# A nanobody against a bacterial Fis-like protein

A methionine, with a tyrosine right beside it, lies at the centre of a largely helical site on a putative Fis-like DNA-binding protein from bacteria. This protein is the target, and the binder is a nanobody (VHH). Every structure and outcome here is computed, with no measurement of affinity behind it.

Target sequence: MESMQTMDIKTSPEQVDHVQKQPLHESVQDAMERYFSQLGDTPATDLYDMVLAEVEVPMLKTVLREARYNQSKAAIMLGLSRGTLRKKLKMYGLDLWLKGQRD

Starting nanobody: EVQLVESGGGVVQPGGSLRLSCAASGFAISNTIMYWYRQAAGIERELIASIYTDGETNYADSVKGRFTISRDNSENTMYLQMNSLRAEDTGLYYCVKLGPVGADDEDELYVWGQGTLVTVSS

Folding the sequences together gives this model.
């Protein structure tokens, strides 16, 4: 081919493979391995909280955006009670972020 | 051991400026969500600014446009630049780190500094 045939390889052009196809659990594992590889002499502290916040904040933002900032709908989509969602939003300071999304 | 030490508070006239600092130790400030809270006498603590690991910031309406949260990861220090200060900004300002995310005890949701006093008076 022509250039397009070589790019049709399953990998395709790297462009087709630029889309990340990695399952979430593999991405988390890779990030954790990088974290430990860069740790050096620094003690690993608060790792559970760090990882949870790194995952939960973007997840909450994305789901709220998809729910058009309707918290009842977002709670249903997340499988959380309204109270649990509100607690997480407050804990992460995302209640301030939500106010900024008006208009 | 996690420690948060605020500094930079003082007395300032309305319209003035102050810059608060929070020196952090025992953790990397870039790896967690950091906050500024304030507390006026007789009122509950108020979240006024947050900074996230990716550098995104959020502000309470009462300070938006006047206050700026920032950090210097190489110095492990967070800042609050306060401009156009008003009498209602008077209070104790706390540097705050996100605590255990899965904690059942609400008193342990955050790690708090001791606070630095800001007084805005004419």
């Amino acid at each position: 081919m022509e250039s397009m045939q070589t790019m049709d390889i399953k990998t395709s052009p790297e462009q087709v493979d630029h889309v990340q196809k990695q399952p979430l659990h593999e991405s988390v594992q890779d990030a954790m391995e990088r974290y430990f590889s860069q740790l050096g002499d620094t003690p690993a502290t608060d790792l559970y909280d760090m990882v949870l916040a790194e995952v939960e904040v973007p997840m909450l933002k994305t789901v709220l955006r998809e729910a058009r900032y309707n918290q009842s709908k977002a709670a249903i989509m997340l499988g959380l009670s309204r109270g649990t969602l509100r607690k997480k939003l407050k804990m992460y300071g995302l209640d301030l972020w939500l106010k900024g999304q008006r208009d | 051991e996690v420690q948060l030490v605020e500094s930079g508070g003082g007395v300032v006239q309305p319209g003035g400026s102050l810059r608060l600092s929070c020196a952090a130790s025992g953790f990397a400030i870039s790896n967690t969500i950091m906050y500024w809270y304030r507390q006026a006498a007789g009122i509950e603590r108020e979240l006024i600014a947050s900074i996230y690991t990716d550098g995104e910031t959020n502000y309470a309406d009462s300070v938006k446009g006047r206050f700026t949260i920032s950090r210097d990861n190489s110095e492990n220090t967070m800042y609050l630049q306060m401009n156009s200060l008003r009498a209602e900004d008077t209070g104790l300002y706390y540097c705050v780190k996100l605590g255990p995310v899965g904690a059942d005890d609400e008193d342990e949701l955050y790690v708090w500094g001791q606070g630095t006093l800001v007084t805005v008076s004419s």

Numbering runs sequentially along each chain and follows no antibody scheme. In the starting model, CDR1 and CDR3 meet that methionine and tyrosine, target M91 and Y92, while CDR2 reaches Y92 and the surface beyond it. Each round makes one substitution in the nanobody and compares it with the baseline, the best design so far.

## CDR3 beside target M91 and D49

Round 1. Binder L109, late in CDR3, only grazes target M91. What does L109N do?

Prediction: The substitution is expected to enhance affinity greatly, and it joins the baseline. N109 rests against target M91, and the backbones of binder A103 and D104 gain hydrogen bonds to target K87. The polar side chain may let the loop settle differently, bringing more of it against the target.

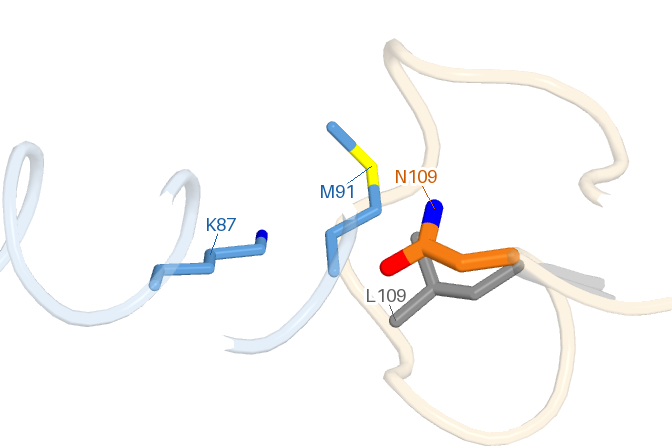
L109N is shown with target K87 and M91, with the old side chain in gray, the new one in orange and target residues in blue. Here and below, any dashes link polar atoms that lie close in one sampled model; only those that persist from model to model count as bonds in the text.

Round 2. Binder L98, in CDR3, nestles against target M91 and Y92. How does L98Y compare?

Prediction: This is a far poorer predicted binder, so L98 stays. The variant cannot be placed reliably on the target. Leucine probably fits a hydrophobic space that is too tight for a rigid aromatic ring.

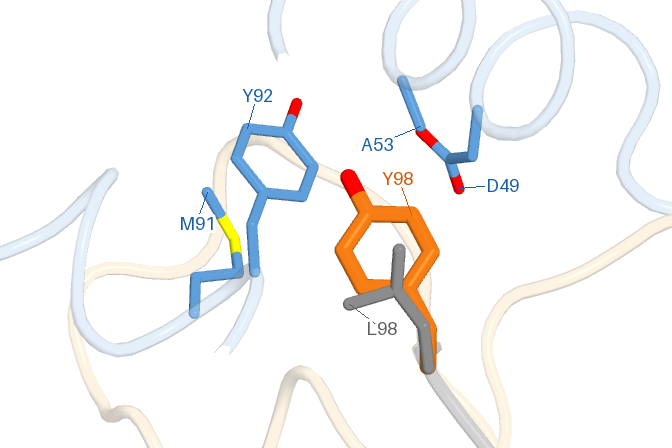
L98Y is shown with target D49, A53, M91 and Y92.

Round 3. Binder G99, next along CDR3, brushes target D49. What follows from G99R?

Prediction: The predicted effect is negative, and glycine is kept. Despite its positive charge, R99 only brushes D49 too, while binder V101 loses its packing against target D49, L52 and M91. A side chain here may disturb the loop shape that positions V101.

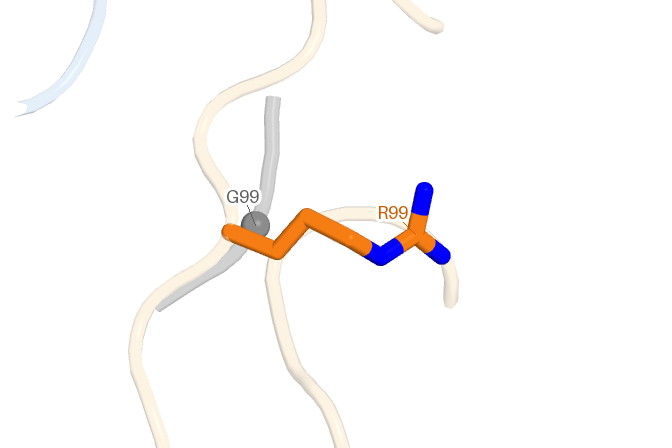
G99R is shown with no target residue near enough to be drawn.

## CDR1 and the middle of CDR3

Round 4. In CDR1, binder N31 lies against target M50. What is the effect of N31Y?

Prediction: Predicted affinity is about the same, and the baseline keeps N31. Y31 retains the M50 contact, leans on the target's Y35 and hydrogen-bonds to target Q38. The contacts alone do not explain why this wider footprint brings no gain.

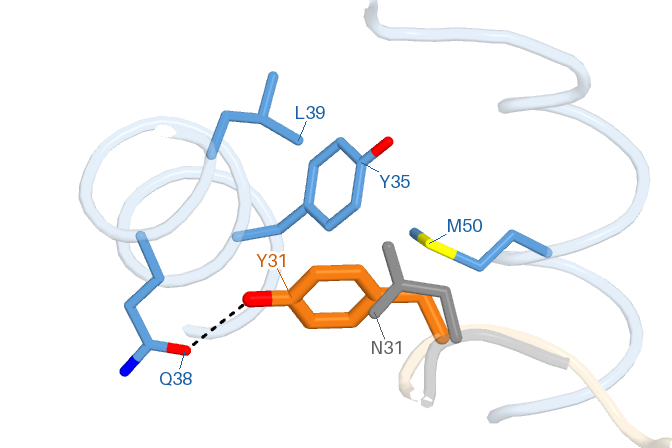
N31Y is shown with target Y35, Q38, L39 and M50.

Round 5. Binder G99 has no side chain and only glancing contact with target D49. How does G99N fare?

Prediction: It is expected to reduce affinity sharply and is set aside. N99 grazes target D46, and binder P100 now lies against target D49. Binder V101 loses its backbone hydrogen bond to D49 and its packing against target D49 and L52. Even a modest side chain seems to rearrange this stretch.

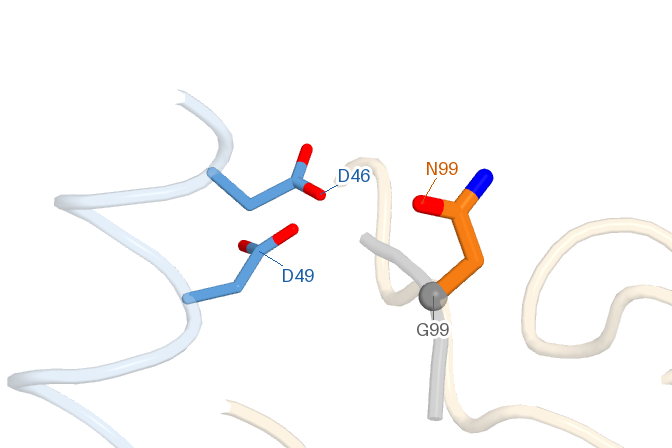
G99N is shown with target D46 and D49.

Round 6. Binder Y35, in CDR1, hydrogen-bonds to the backbone of target M91 and presses against target Y92. What happens with Y35V?

Prediction: The predicted effect is strongly negative, so the tyrosine remains. The modelled complex is too uncertain to assign new contacts. A short, branched valine probably cannot span the distance to Y92, and its side chain offers no hydrogen bond.

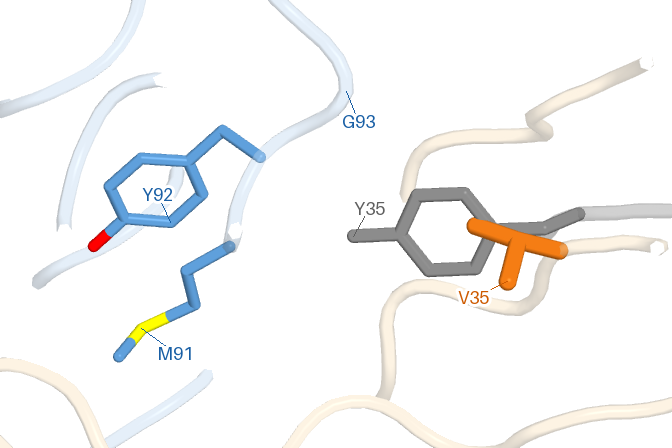
Y35V is shown with target M91, Y92 and G93.

Round 7. Binder G102, in the middle of CDR3, has no lasting contact with the target. What does G102T change?

Prediction: The variant is a better predicted binder and becomes the baseline, carrying N109 with it. T102 sits against target Y48. Threonine likely supplies a little surface for that aromatic ring to meet, and it may also stiffen the loop.

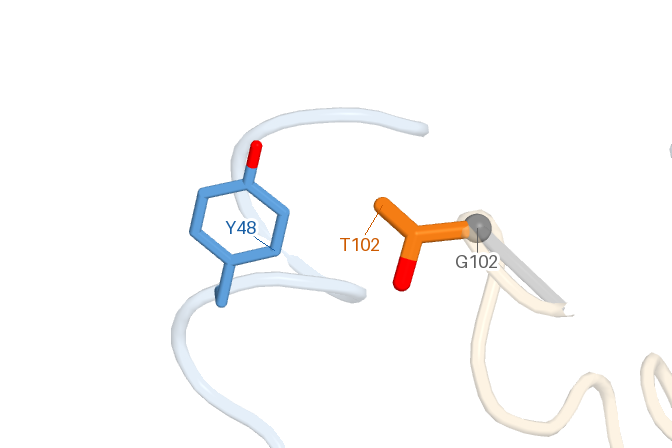
G102T is shown with target Y48.

Round 8. Binder V101 fits against target D49, L52 and M91, and its backbone hydrogen-bonds to D49. How does V101N compare?

Prediction: The substitution is expected to reduce affinity, and valine stays. N101 makes no consistent contact. Binder T102 also leaves target Y48, binder E106 loses a salt bridge to target K90, and binder G26 loses a backbone hydrogen bond to target T45. A polar amide presumably suits the greasy surface of L52 and M91 less well than valine does.

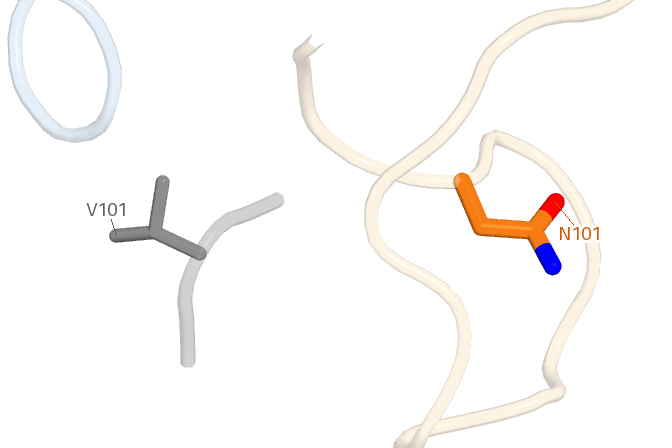
V101N is shown with the old binder laid onto the new pose and no target residue close enough to be drawn.

Round 9. With T102 now in the baseline, binder G99 still skims target D49. What does G99N do in this setting?

Prediction: Once again it gives a far poorer predicted binder and is dropped. N99 grazes target D46, and binder P100 meets target D49 and M91. The backbone hydrogen bonds from binder V101 to target D49 and from binder G26 to target T45 disappear, as does the contact of binder N58 with target L96. The loop appears to need this glycine with or without T102.

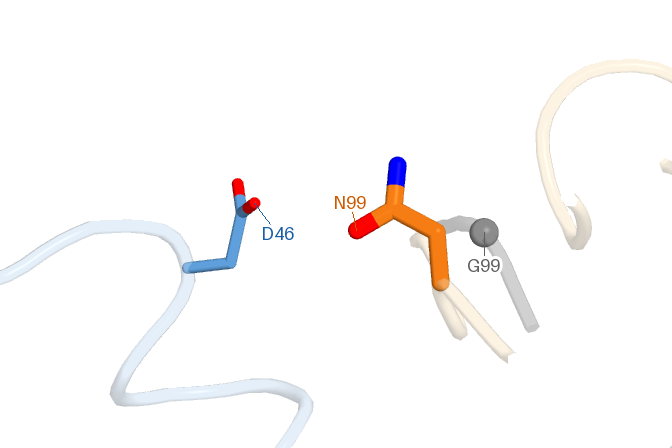
G99N is shown with target D46.

## CDR3 from target D46 to K90

Round 10. Binder Y110, near the end of CDR3, hydrogen-bonds to the backbone of target K90 and lies against target M91. What follows from Y110N?

Prediction: The predicted effect is large and negative, so Y110 is retained. N110 has no stable contact with the target. Binder N109 also parts from M91, and the links from binder E106 to target K90 and from binder G26 to target T45 are lost, although binder V101 gains contact with target Y92. Asparagine can form hydrogen bonds, but probably lacks the reach and broad surface needed here.

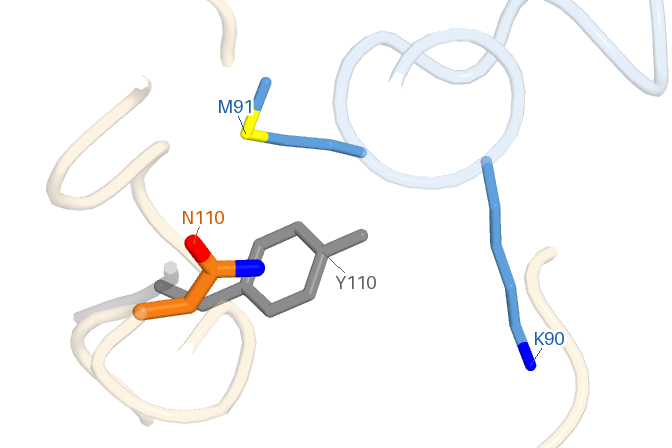
Y110N is shown with target K90 and M91.

Round 11. Binder G99 sits at the fringe of target D49. How does an aromatic substitution, G99Y, fare?

Prediction: It is expected to reduce affinity greatly, and the baseline is unchanged. No dependable binding arrangement emerges. With charged, small polar and aromatic replacements all faring worse, the likely requirement is glycine's small size or its backbone freedom.

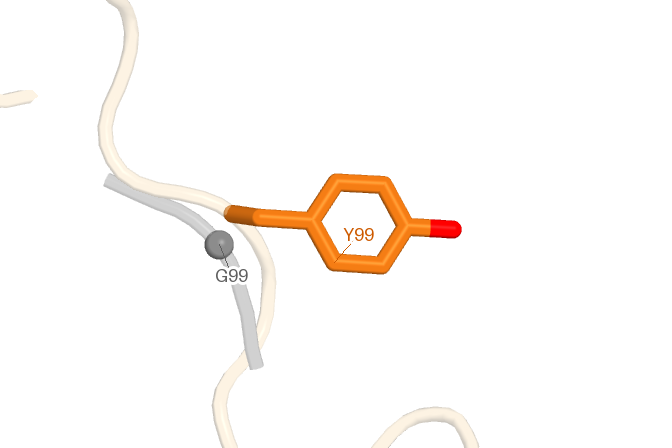
G99Y is shown with no target residue within drawing range.

Round 12. At the start of CDR3, binder K97 forms a salt bridge with target D46. What is the effect of K97N?

Prediction: The result is a much poorer predicted binder, and lysine stays. The variant's position on the target is uncertain. Asparagine is shorter and uncharged, so loss of the salt bridge is a plausible cause.

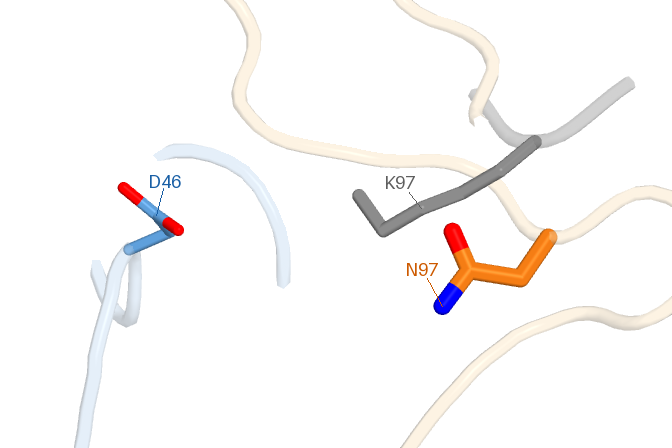
K97N is shown with target D46.

Round 13. Binder E106, in CDR3, touches target K87 and forms a salt bridge with target K90. What happens with E106Q?

Prediction: The predicted effect is roughly neutral, and E106 is kept. Q106 lies against both lysines without the salt bridge. This charge pair may be worth little, as is common for pairs exposed to water, or the new packing may offset its loss.

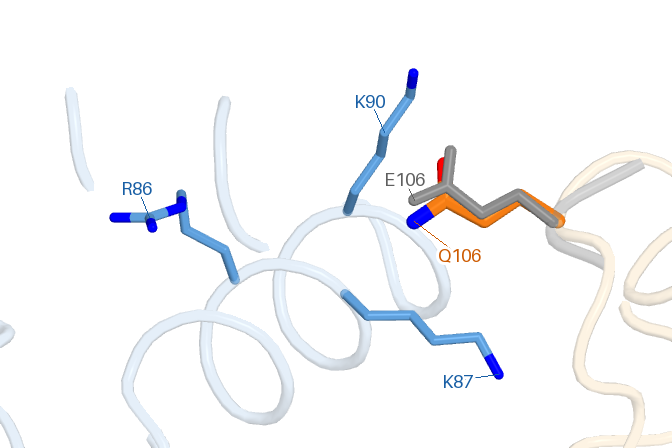
E106Q is shown with target R86, K87 and K90.

## The loops around target M91 and Y92

Round 14. Binder Y35 sets its ring against target Y92 and hydrogen-bonds to the backbone of target M91. What does Y35F, which removes only the hydroxyl, do?

Prediction: Expected affinity changes little, and the baseline keeps tyrosine. F35 lies against target Y92 and G93 with no hydrogen bond. Set beside the valine variant, this suggests that the ring matters much more than the hydroxyl.

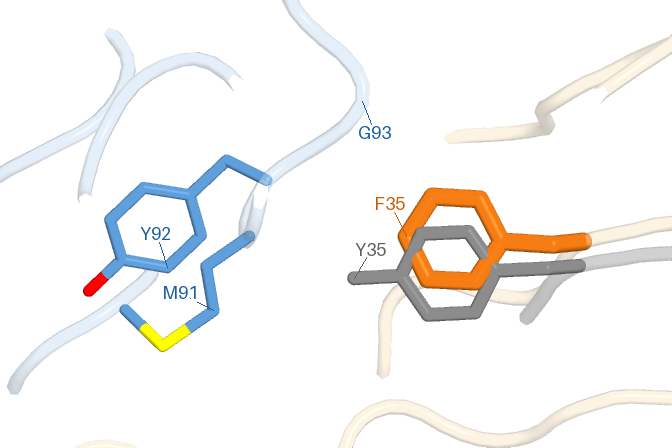
Y35F is shown with target M91, Y92 and G93.

Round 15. Binder P100, in CDR3, makes only faint contact with target D49. How does P100K compare?

Prediction: The predicted effect is positive, and K100 enters the baseline. The lysine merely skims target D49 and M91. Meanwhile, binder G26, Y52 and T102 lose their contacts with target T45, V57 and Y48, respectively. These changes do not explain the gain, though a freer backbone or a positive charge near D49 might contribute.

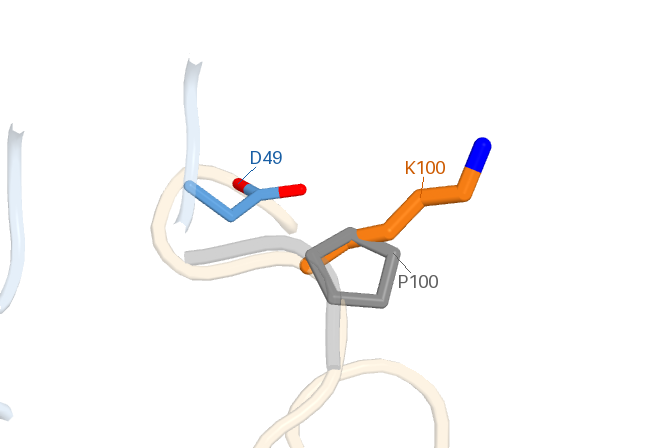
P100K is shown with target D49.

Round 16. In CDR2, binder Y52 hydrogen-bonds to the backbones of target Y92 and G93 and rests on target L94. What follows from Y52D?

Prediction: The substitution is expected to reduce affinity and is not kept. D52 forms a salt bridge with target K61, binder V101 gains contact with target Y92, and binder framework residue L47 leaves target G93. The new charge pair apparently cannot make up for tyrosine's packing and hydrogen bonds.

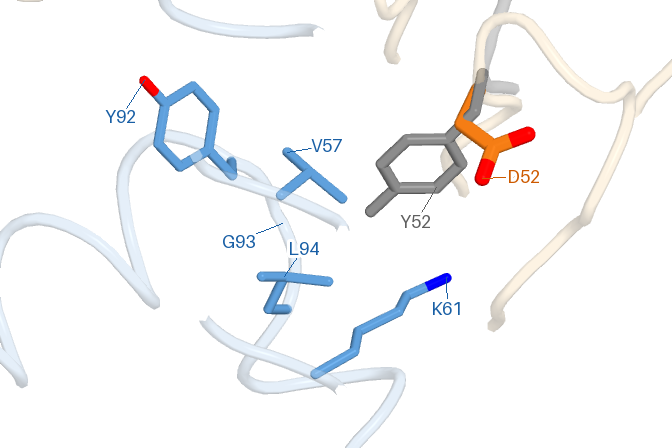
Y52D is shown with target V57, K61, Y92, G93 and L94.

## The interface as a whole

The best design of the series carries L109N, G102T and P100K, all in CDR3. It is a far better predicted binder than the starting nanobody, and its interface is modelled with confidence.

Final nanobody: EVQLVESGGGVVQPGGSLRLSCAASGFAISNTIMYWYRQAAGIERELIASIYTDGETNYADSVKGRFTISRDNSENTMYLQMNSLRAEDTGLYYCVKLGKVTADDEDENYVWGQGTLVTVSS

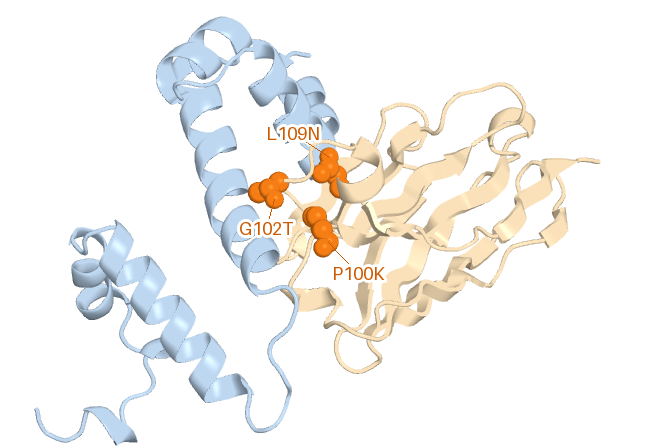
The whole final complex is shown with the target in pale blue, the binder in pale orange and the side chains that differ from the start as orange spheres.

The predictions favor a binder that surrounds target M91 and Y92 with well-fitted hydrophobic side chains: an aromatic ring at position 35, leucine at 98 and valine at 101. They also favor tyrosines at 52 and 110, which combine packing with hydrogen bonds to the target's backbone, and lysine at 97 to pair with target D46. Elsewhere in CDR3, they prefer glycine at 99, lysine at 100, threonine at 102 and asparagine at 109, the last giving the largest predicted gain.

A ring at binder position 31, the hydroxyl at 35 and the charge at 106 each make little predicted difference. The changes to avoid, on these predictions, are adding a side chain at 99, putting a bulky ring at 98, making 101 polar, replacing the lysine at 97 with a short neutral residue, and trading the rings at 35, 52 or 110 for small side chains.